Minibinder variants against a Burkholderiaceae GNAT superfamily N-acetyltransferase

The target is a GNAT superfamily N-acetyltransferase from Burkholderiaceae.

Target sequence: MNFHLTIRTARGADADILQSLYRQLLDDENVKATAHQIQILEDDARTRLLVCEIDGRIRGTVLVCLCADAMYAGQPFAVVENLVVDQECRGNGIGRALLREVEQFCRSRDCSKMMLLSSAARIDAHRFFEQFGFLGDRKRGFVKYRSQFAETACNPPSLAGQKRMVDDSM

Starting binder sequence: DDNEYVELTVPDADPDNPMDLLLLAVITIEVIQDFFRRNPDKTRVTGTVLFYVKGGREVQVDYIARRDGATLYADFTFTLVK

Here is the predicted structure of the unmutated complex.
Amino acid sequence: MNFHLTIRTARGADADILQSLYRQLLDDENVKATAHQIQILEDDARTRLLVCEIDGRIRGTVLVCLCADAMYAGQPFAVVENLVVDQECRGNGIGRALLREVEQFCRSRDCSKMMLLSSAARIDAHRFFEQFGFLGDRKRGFVKYRSQFAETACNPPSLAGQKRMVDDSM
Amino acid sequence: DDNEYVELTVPDADPDNPMDLLLLAVITIEVIQDFFRRNPDKTRVTGTVLFYVKGGREVQVDYIARRDGATLYADFTFTLVK
Repeated sequence: MNFHLTIRTARGADADILQSLYRQLLDDENVKATAHQIQILEDDARTRLLVCEIDGRIRGTVLVCLCADAMYAGQPFAVVENLVVDQECRGNGIGRALLREVEQFCRSRDCSKMMLLSSAARIDAHRFFEQFGFLGDRKRGFVKYRSQFAETACNPPSLAGQKRMVDDSM
Repeated sequence: DDNEYVELTVPDADPDNPMDLLLLAVITIEVIQDFFRRNPDKTRVTGTVLFYVKGGREVQVDYIARRDGATLYADFTFTLVK
């Protein structure tokens, strides 16, 4: 019996399969993977969108992004997002193999660390990341969604009436 | 240095179950990833993993793997030895 397995950078032609995988991760109608955006990621030296392909079928994916840092003579760090393995293949180590390729990318780019956030309710995902070697108790994660951003869209009259608040509490 | 050899035990793997053969393939990928981590100047490796599996059975996985930039390729041949 023969198997062929490839871990590689995603291509624009992978868009439909990536869309299907992302919909397993997030039940959100706004998830939209396009060939053009994937091609842009393919050409970006600071980003790697990886897929695991088994006998010509993509079964998992992960995204890693390098972040510039001013504190350590330009040594970057990395953020990991969107790890998903096809539900038909979960529990067979594909996610771990993808994260090993992410770690290799981070090593090759001299990263100081790789970080991710996982939903607080996802205990099984937390266990998986800890078993891989992520430290779940060293930092506290904070997220501010765009819906929580302070409003910027005011009609022009509000700019004309803007005043500084002076503390006059006596 | 193409002739790597490793023996591993996966006592719950059933070689008649295709998903358990996939598990052995992915474990073999981890062996290959470790080789390239230890040997960053190498781009190719061949080798064998002998798996001791469920029921006292033995599965031999022969592999040819290469790394080409961001891409890791691996081909596996499975043989039920015992």

Nothing here is measured in a lab: both the structures and the effect of each mutation are computational predictions.

The first candidate changes Gln33 to Thr in the binder's first helix, and is predicted to be severely damaging. Glutamine hydrogen bonds to the target's Glu101 and to the backbone of its Ala97, while lying against its Arg100. Threonine only grazes Arg100 and Glu101, probably because it is too short to put a polar group where the amide sits. A new contact between binder Met19 and target Cys89 does not make up the loss, and the starting sequence remains the best design so far.

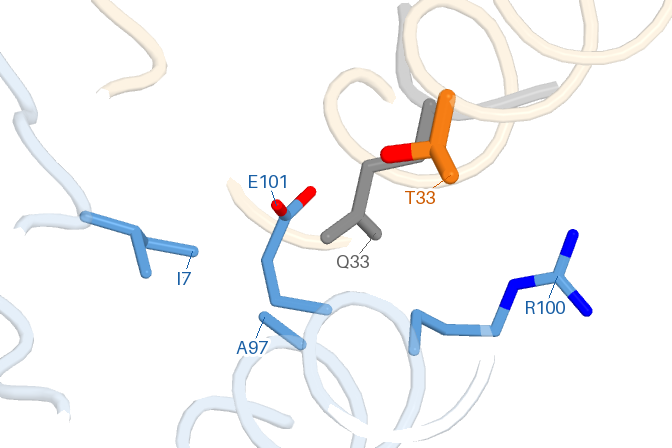
Binder Gln33 to Thr, with the old side chain in gray, the new one in orange, and target Ile7, Ala97, Arg100 and Glu101 in blue. In every panel, a dashed line is a polar contact in that particular model; only those that persist from model to model count as bonds in the text.

Ala70 to Phe, in a binder loop, is predicted to be tolerated, with no clear change. The ring keeps alanine's contact with target Arg48 and also reaches target Phe105, while binder Leu22 and Ala25 lose touch with target Phe3. There seems to be room for a large side chain here, but the extra packing brings no net gain, and the mutation is not kept.

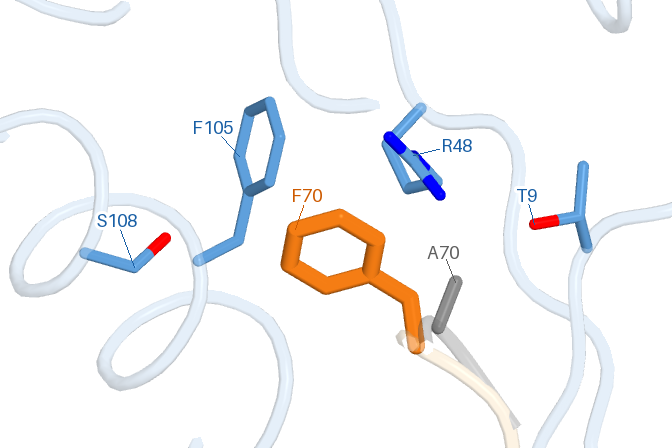
Binder Ala70 to Phe, shown with target Thr9, Arg48, Phe105 and Ser108.

Changing binder Gln33 to Glu is predicted to be highly damaging. Glutamate has nearly the shape of glutamine and forms a salt bridge with target Arg100, but the hydrogen bonds to target Ala97 and Glu101 disappear. A carboxylate cannot donate hydrogen bonds as an amide does, and this one sits near the negative charge of Glu101. Those costs likely outweigh the salt bridge. Gln33 stays.

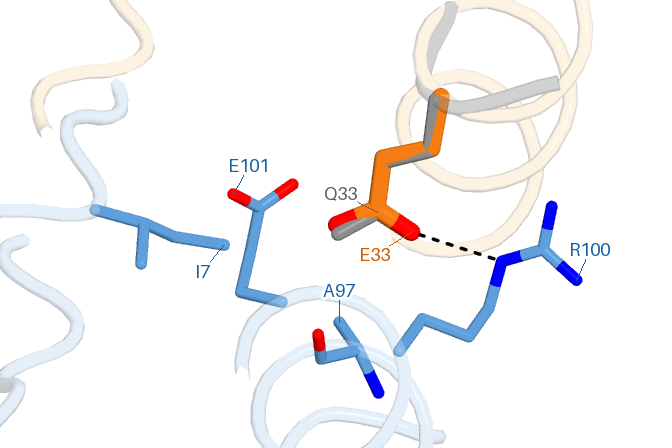
Binder Gln33 to Glu beside target Ala97, Arg100 and Glu101.

The next candidate carries Leu22 to Lys in the binder's first helix, a mutation predicted to be damaging. Leucine rests on a largely nonpolar patch made of target Phe3, Ile54, Cys89 and Asn92. Lysine retains only the Phe3 contact and brings its positive charge close to target Arg59. A charged group is probably a poor match for a greasy surface with a like charge nearby, and leucine is retained.

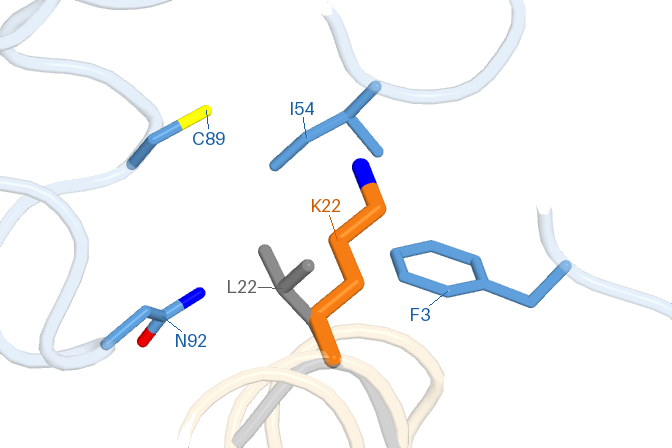
Binder Leu22 to Lys among target Phe3, Ile54, Cys89 and Asn92.

For Ala25 to Tyr, a turn further along the same helix, the predicted effect is neutral. Both side chains touch target Phe3. With tyrosine present, binder Leu21 loses its contact with target Met1 and binder Phe78 no longer meets Phe3, so the ring may simply displace packing that its neighbors already supply. The best design so far is unchanged.

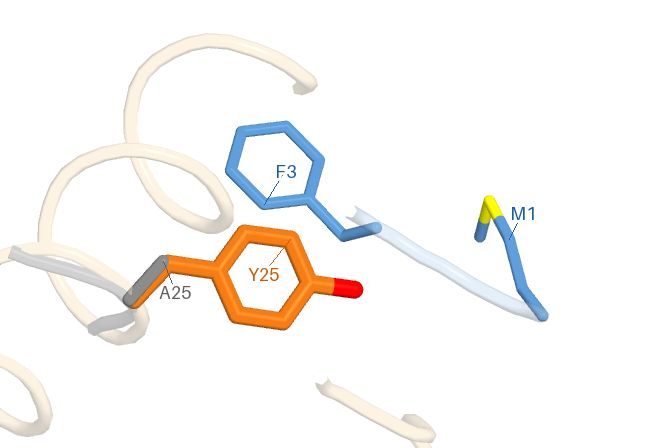
Binder Ala25 to Tyr next to target Met1 and Phe3.

A strongly damaging effect is predicted for binder Gln33 to Ile. Isoleucine lies against target Arg100 and Glu101, but has no polar group to bond with Glu101 or with the target backbone at Ala97. Binder Glu30 and Asp34 gain salt bridges to Arg100 without rescuing the candidate, which is dropped. Filling this polar site with hydrocarbon appears to be no substitute for the amide.

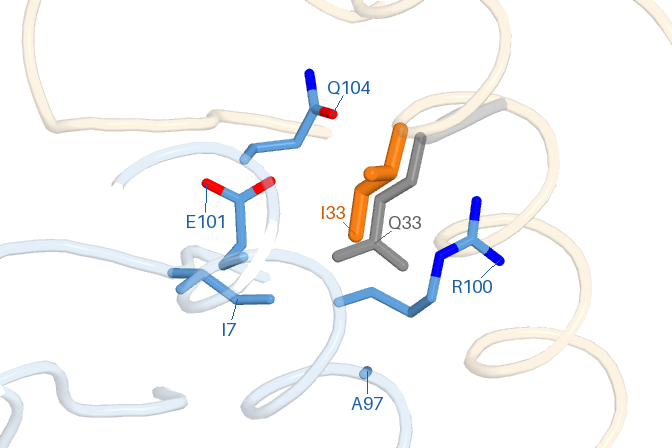
Binder Gln33 to Ile, with target Ala97, Arg100, Glu101 and Gln104.

Arg37 to Gln, also in the binder's first helix, is predicted to be tolerated without being an improvement. Arginine lies against target Arg107 despite their shared positive charge. Glutamine removes that pairing but hardly reaches Arg107 or target Arg100, while binder Glu30 gains a backbone hydrogen bond to Arg100 and binder Asp34 a salt bridge to it. Better electrostatics and lost packing may roughly cancel. Arg37 is left in place.

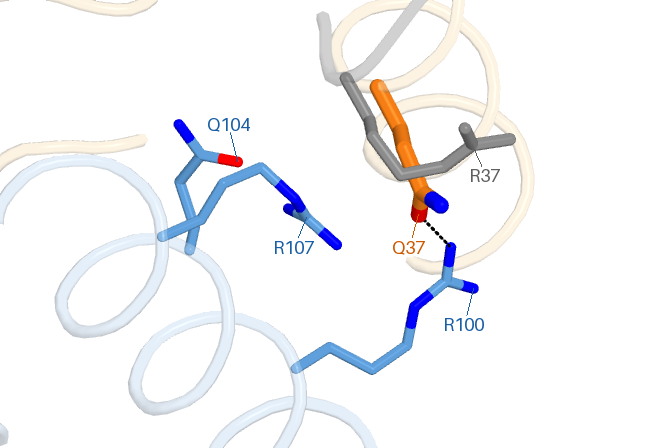
Binder Arg37 to Gln near target Arg100, Gln104 and Arg107.

Mutating binder Gln33 to Arg is predicted to be very damaging. Arginine preserves the hydrogen bond to the backbone of target Ala97, rests against target Arg100 and forms a salt bridge with target Glu101. Further polar contacts appear nearby, though binder Ala25 and Arg37 lose their packing on target Phe3 and Arg107, respectively. These contacts do not explain so large a drop; the longer, charged side chain may fit poorly beside Arg100. The candidate is set aside.

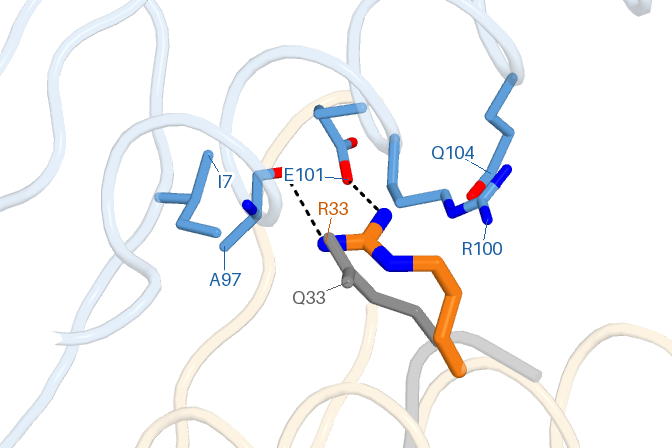
Binder Gln33 to Arg amid target Ala97, Arg100, Glu101 and Gln104.

Binder Leu22 to Phe is predicted to be damaging and is not carried forward. The ring touches all of leucine's target partners and adds Ile94. Binder Gln33 and Leu72 also gain packing, while binder Glu30 loses its packing against target Arg96. The contacts give no clear reason for the result, although a larger, rigid ring could alter how the helix settles on the target.

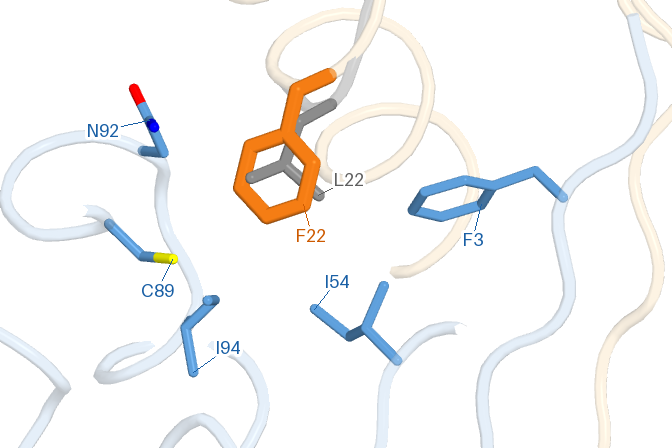
Binder Leu22 to Phe, with target Phe3, Ile54, Cys89, Asn92 and Ile94.

Glu30 to Arg reverses a charge on the binder's first helix and is predicted to make little difference. Glutamate's salt bridge and packing with target Arg96 are lost. The arginine instead lies against the like-charged target Arg100, to which binder Gln33 gains a hydrogen bond. The Arg96 salt bridge therefore seems dispensable, but with nothing gained overall, Glu30 stays.

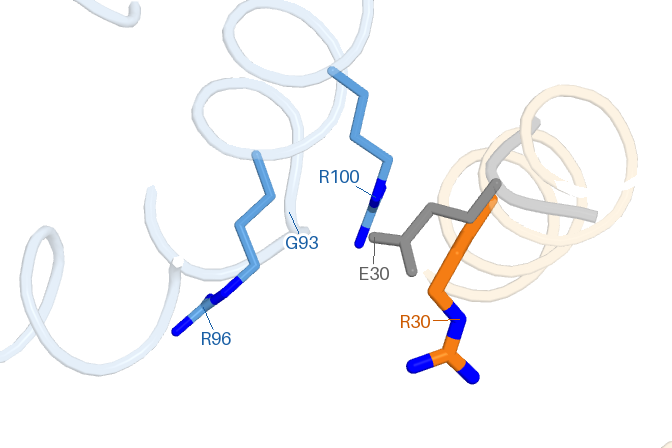
Binder Glu30 to Arg alongside target Gly93, Arg96 and Arg100.

Leu23 to Arg, in the same helix, is predicted to be advantageous. Either side chain rests against target Asn92, and the added contact is elsewhere, a salt bridge from binder Asp34 to target Arg100. That bridge also appears in candidates that do not improve, so it is a doubtful explanation. A polar side chain may simply suit the surroundings of Asn92 better than leucine does. This candidate becomes the best design so far, and Arg23 is carried forward.

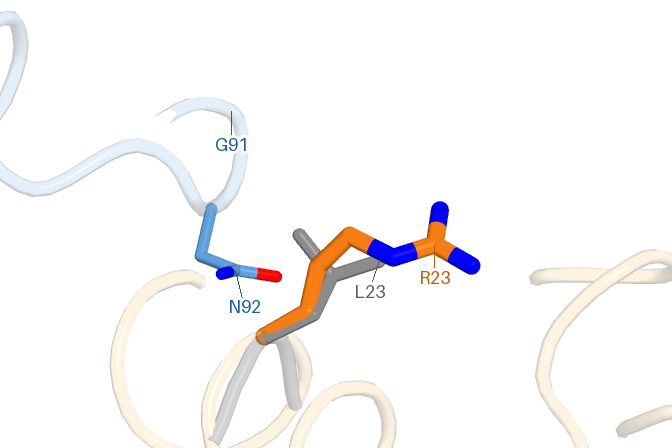
Binder Leu23 to Arg beside target Gly91 and Asn92.

On that background, Tyr73 to Thr in the binder's fourth strand is predicted to be advantageous. Threonine sits against target Thr6 just as tyrosine does, so the contacts do not account for the gain. This binder strand pairs with the target's N-terminal strand through backbone hydrogen bonds. Beta-branched residues such as threonine favor an extended backbone, which might steady that pairing. The best design so far now carries both Arg23 and Thr73.

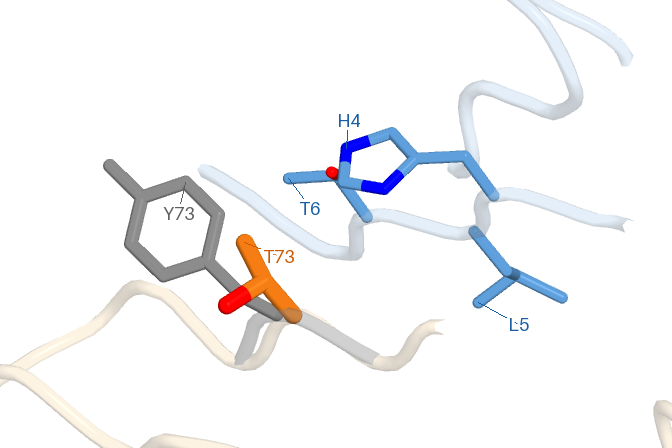
Binder Tyr73 to Thr, with target His4, Leu5 and Thr6.

The prediction for Met19 to His, in the binder's first helix, is that it is tolerated with little net effect. In the best design so far, methionine touches target Cys89, whereas histidine only brushes target Glu88 and Asn92. The charges of binder Arg37 and target Arg107 are also no longer close. Methionine's contact appears to contribute little, and the mutation is not adopted.

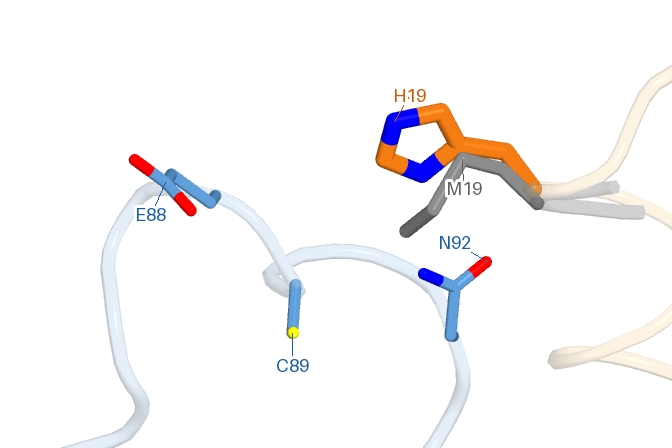
Binder Met19 to His near target Glu88, Cys89 and Asn92.

Another candidate takes binder Gln33 to Tyr, which is predicted to be severely damaging. In this background glutamine hydrogen bonds to target Arg100 as well as to target Glu101 and the Ala97 backbone. Tyrosine keeps the bond to Glu101 and adds packing on target Ile7, but gives up the other hydrogen bonds, and binder Thr71 loses contact with target Arg8. The bulky ring probably cannot reproduce the fit of the compact amide. Glutamine is kept.

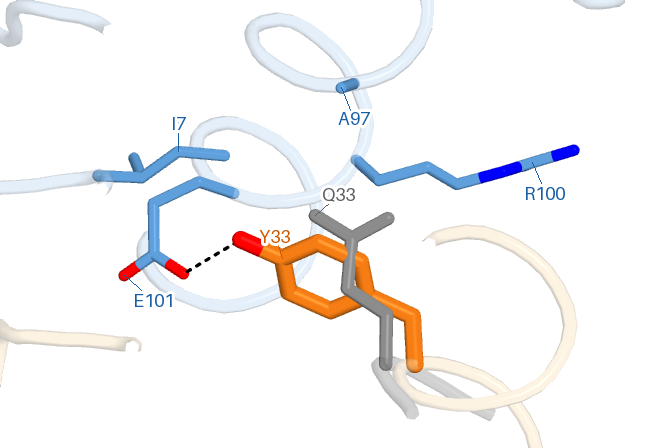
Binder Gln33 to Tyr among target Ile7, Ala97, Arg100 and Glu101.

With binder Leu22 to Ile, the predicted outcome is neutral. Leucine here contacts target Ile54 and Cys89, while isoleucine meets target Phe3 instead, as does binder Leu21. Binder Val26 and Asp75 lose packing on target Asn92 and His4, respectively. Taken with lysine and phenylalanine, this suggests that a nonpolar side chain of about leucine's size matters more than its exact partners. Leu22 remains.

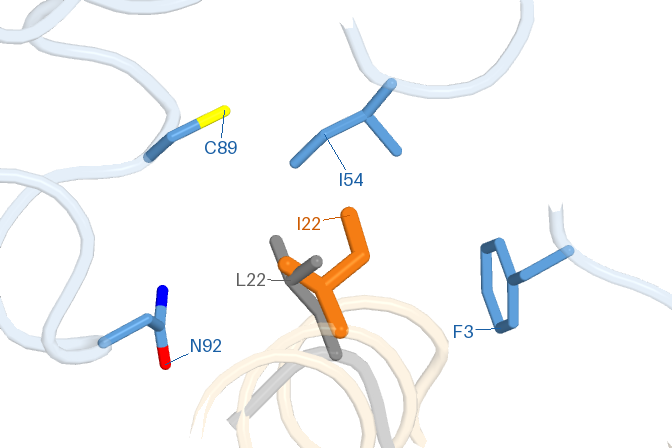
Binder Leu22 to Ile, shown with target Phe3, Ile54, Cys89 and Asn92.

In the binder's fourth strand, Leu72 to Phe is predicted to be damaging. The backbone hydrogen bond with target Ile7 survives, and the ring adds packing against target Leu5 and Ile7. However, binder Leu22 loses contact with target Ile54, and binder Thr71 with target Arg8. The extra bulk may disturb the fit of the surrounding interface, and the candidate is discarded.

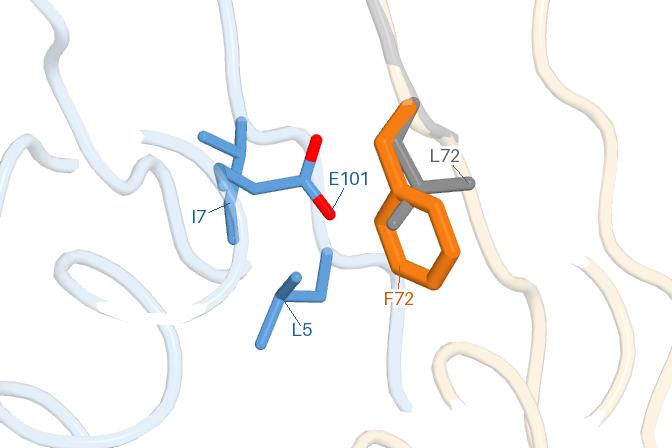
Binder Leu72 to Phe next to target Leu5, Ile7 and Glu101.

Leu21 to Tyr, in the binder's first helix, is predicted to be tolerated, leaving the candidate about level with the best design so far. Tyrosine keeps leucine's contact with target Met1 and extends to target Phe3, while binder Met19 picks up target Asn92. The site seems to accept a ring without needing one, and leucine stays.

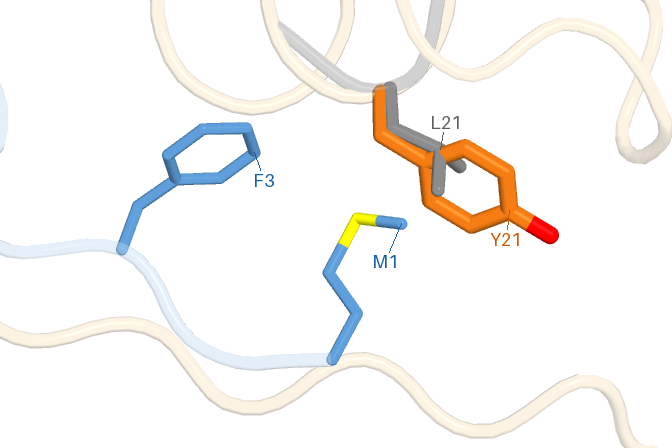
Binder Leu21 to Tyr beside target Met1 and Phe3.

Changing Ala70 to Gly in the binder loop has no appreciable predicted effect. Without the methyl group, packing on target Arg48 fades to a glancing contact. Binder Leu72 gains contact with target Glu101, and binder Gln33 loses its hydrogen bond to target Arg100. Since glycine and phenylalanine are both tolerated, side-chain size seems to matter little here. The mutation is not kept.

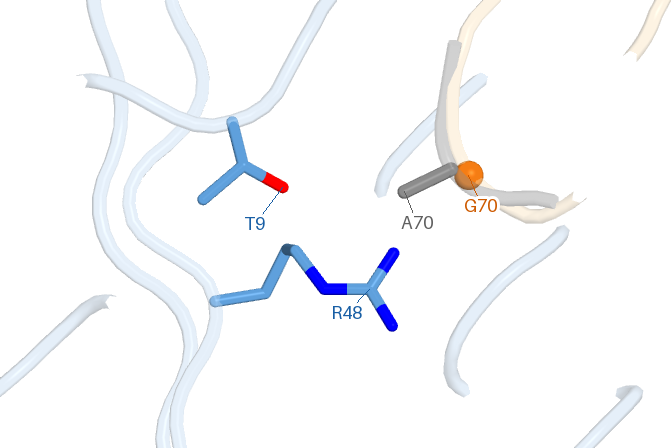
Binder Ala70 to Gly, with target Thr9 and Arg48.

The best design overall combines Leu23 to Arg with Tyr73 to Thr. It is predicted to be far better than the starting binder, and its interface is modelled with confidence.

Final binder sequence: DDNEYVELTVPDADPDNPMDLLRLAVITIEVIQDFFRRNPDKTRVTGTVLFYVKGGREVQVDYIARRDGATLTADFTFTLVK

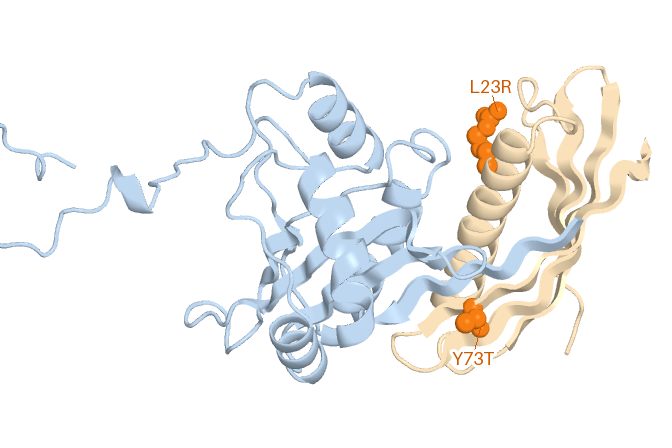
The whole final complex, with the target in pale blue, the binder in pale orange, and the side chains of binder Arg23 and Thr73 as orange spheres.

Against this target, the predictions favor a binder that presents a strand and a helix together. The backbones of binder Leu72, Ala74, Phe76 and Phe78 pair with target Ile7, Leu5, Phe3 and Met1, respectively, and the binder's phenylalanine rings there cover Phe3. Along this strand, threonine is preferred to tyrosine at position 73, and leucine to phenylalanine at 72. On the helix, binder Val26 rests on target Asn92, Gly93 and Ile94, and binder Ile29 on target Leu5. From the third strand, binder Arg67 forms a salt bridge with target Glu101. Positions 26, 29 and 67 are not varied, so their preferences are untested.

The strictest predicted requirement is glutamine at binder position 33, where a neutral amide reaches both target Glu101 and the target backbone at Ala97. Threonine, glutamate, isoleucine, arginine and tyrosine all fare far worse. Binder position 22 favors a medium-sized aliphatic side chain, leucine or isoleucine, and position 23 favors arginine over leucine. Binder positions 19, 21, 25, 30, 37 and 70 accept the mutations tried without benefit. The predictions argue against replacing Gln33, putting a positive charge at 22, or placing an aromatic ring at 22 or 72, even where the larger side chain touches more of the target.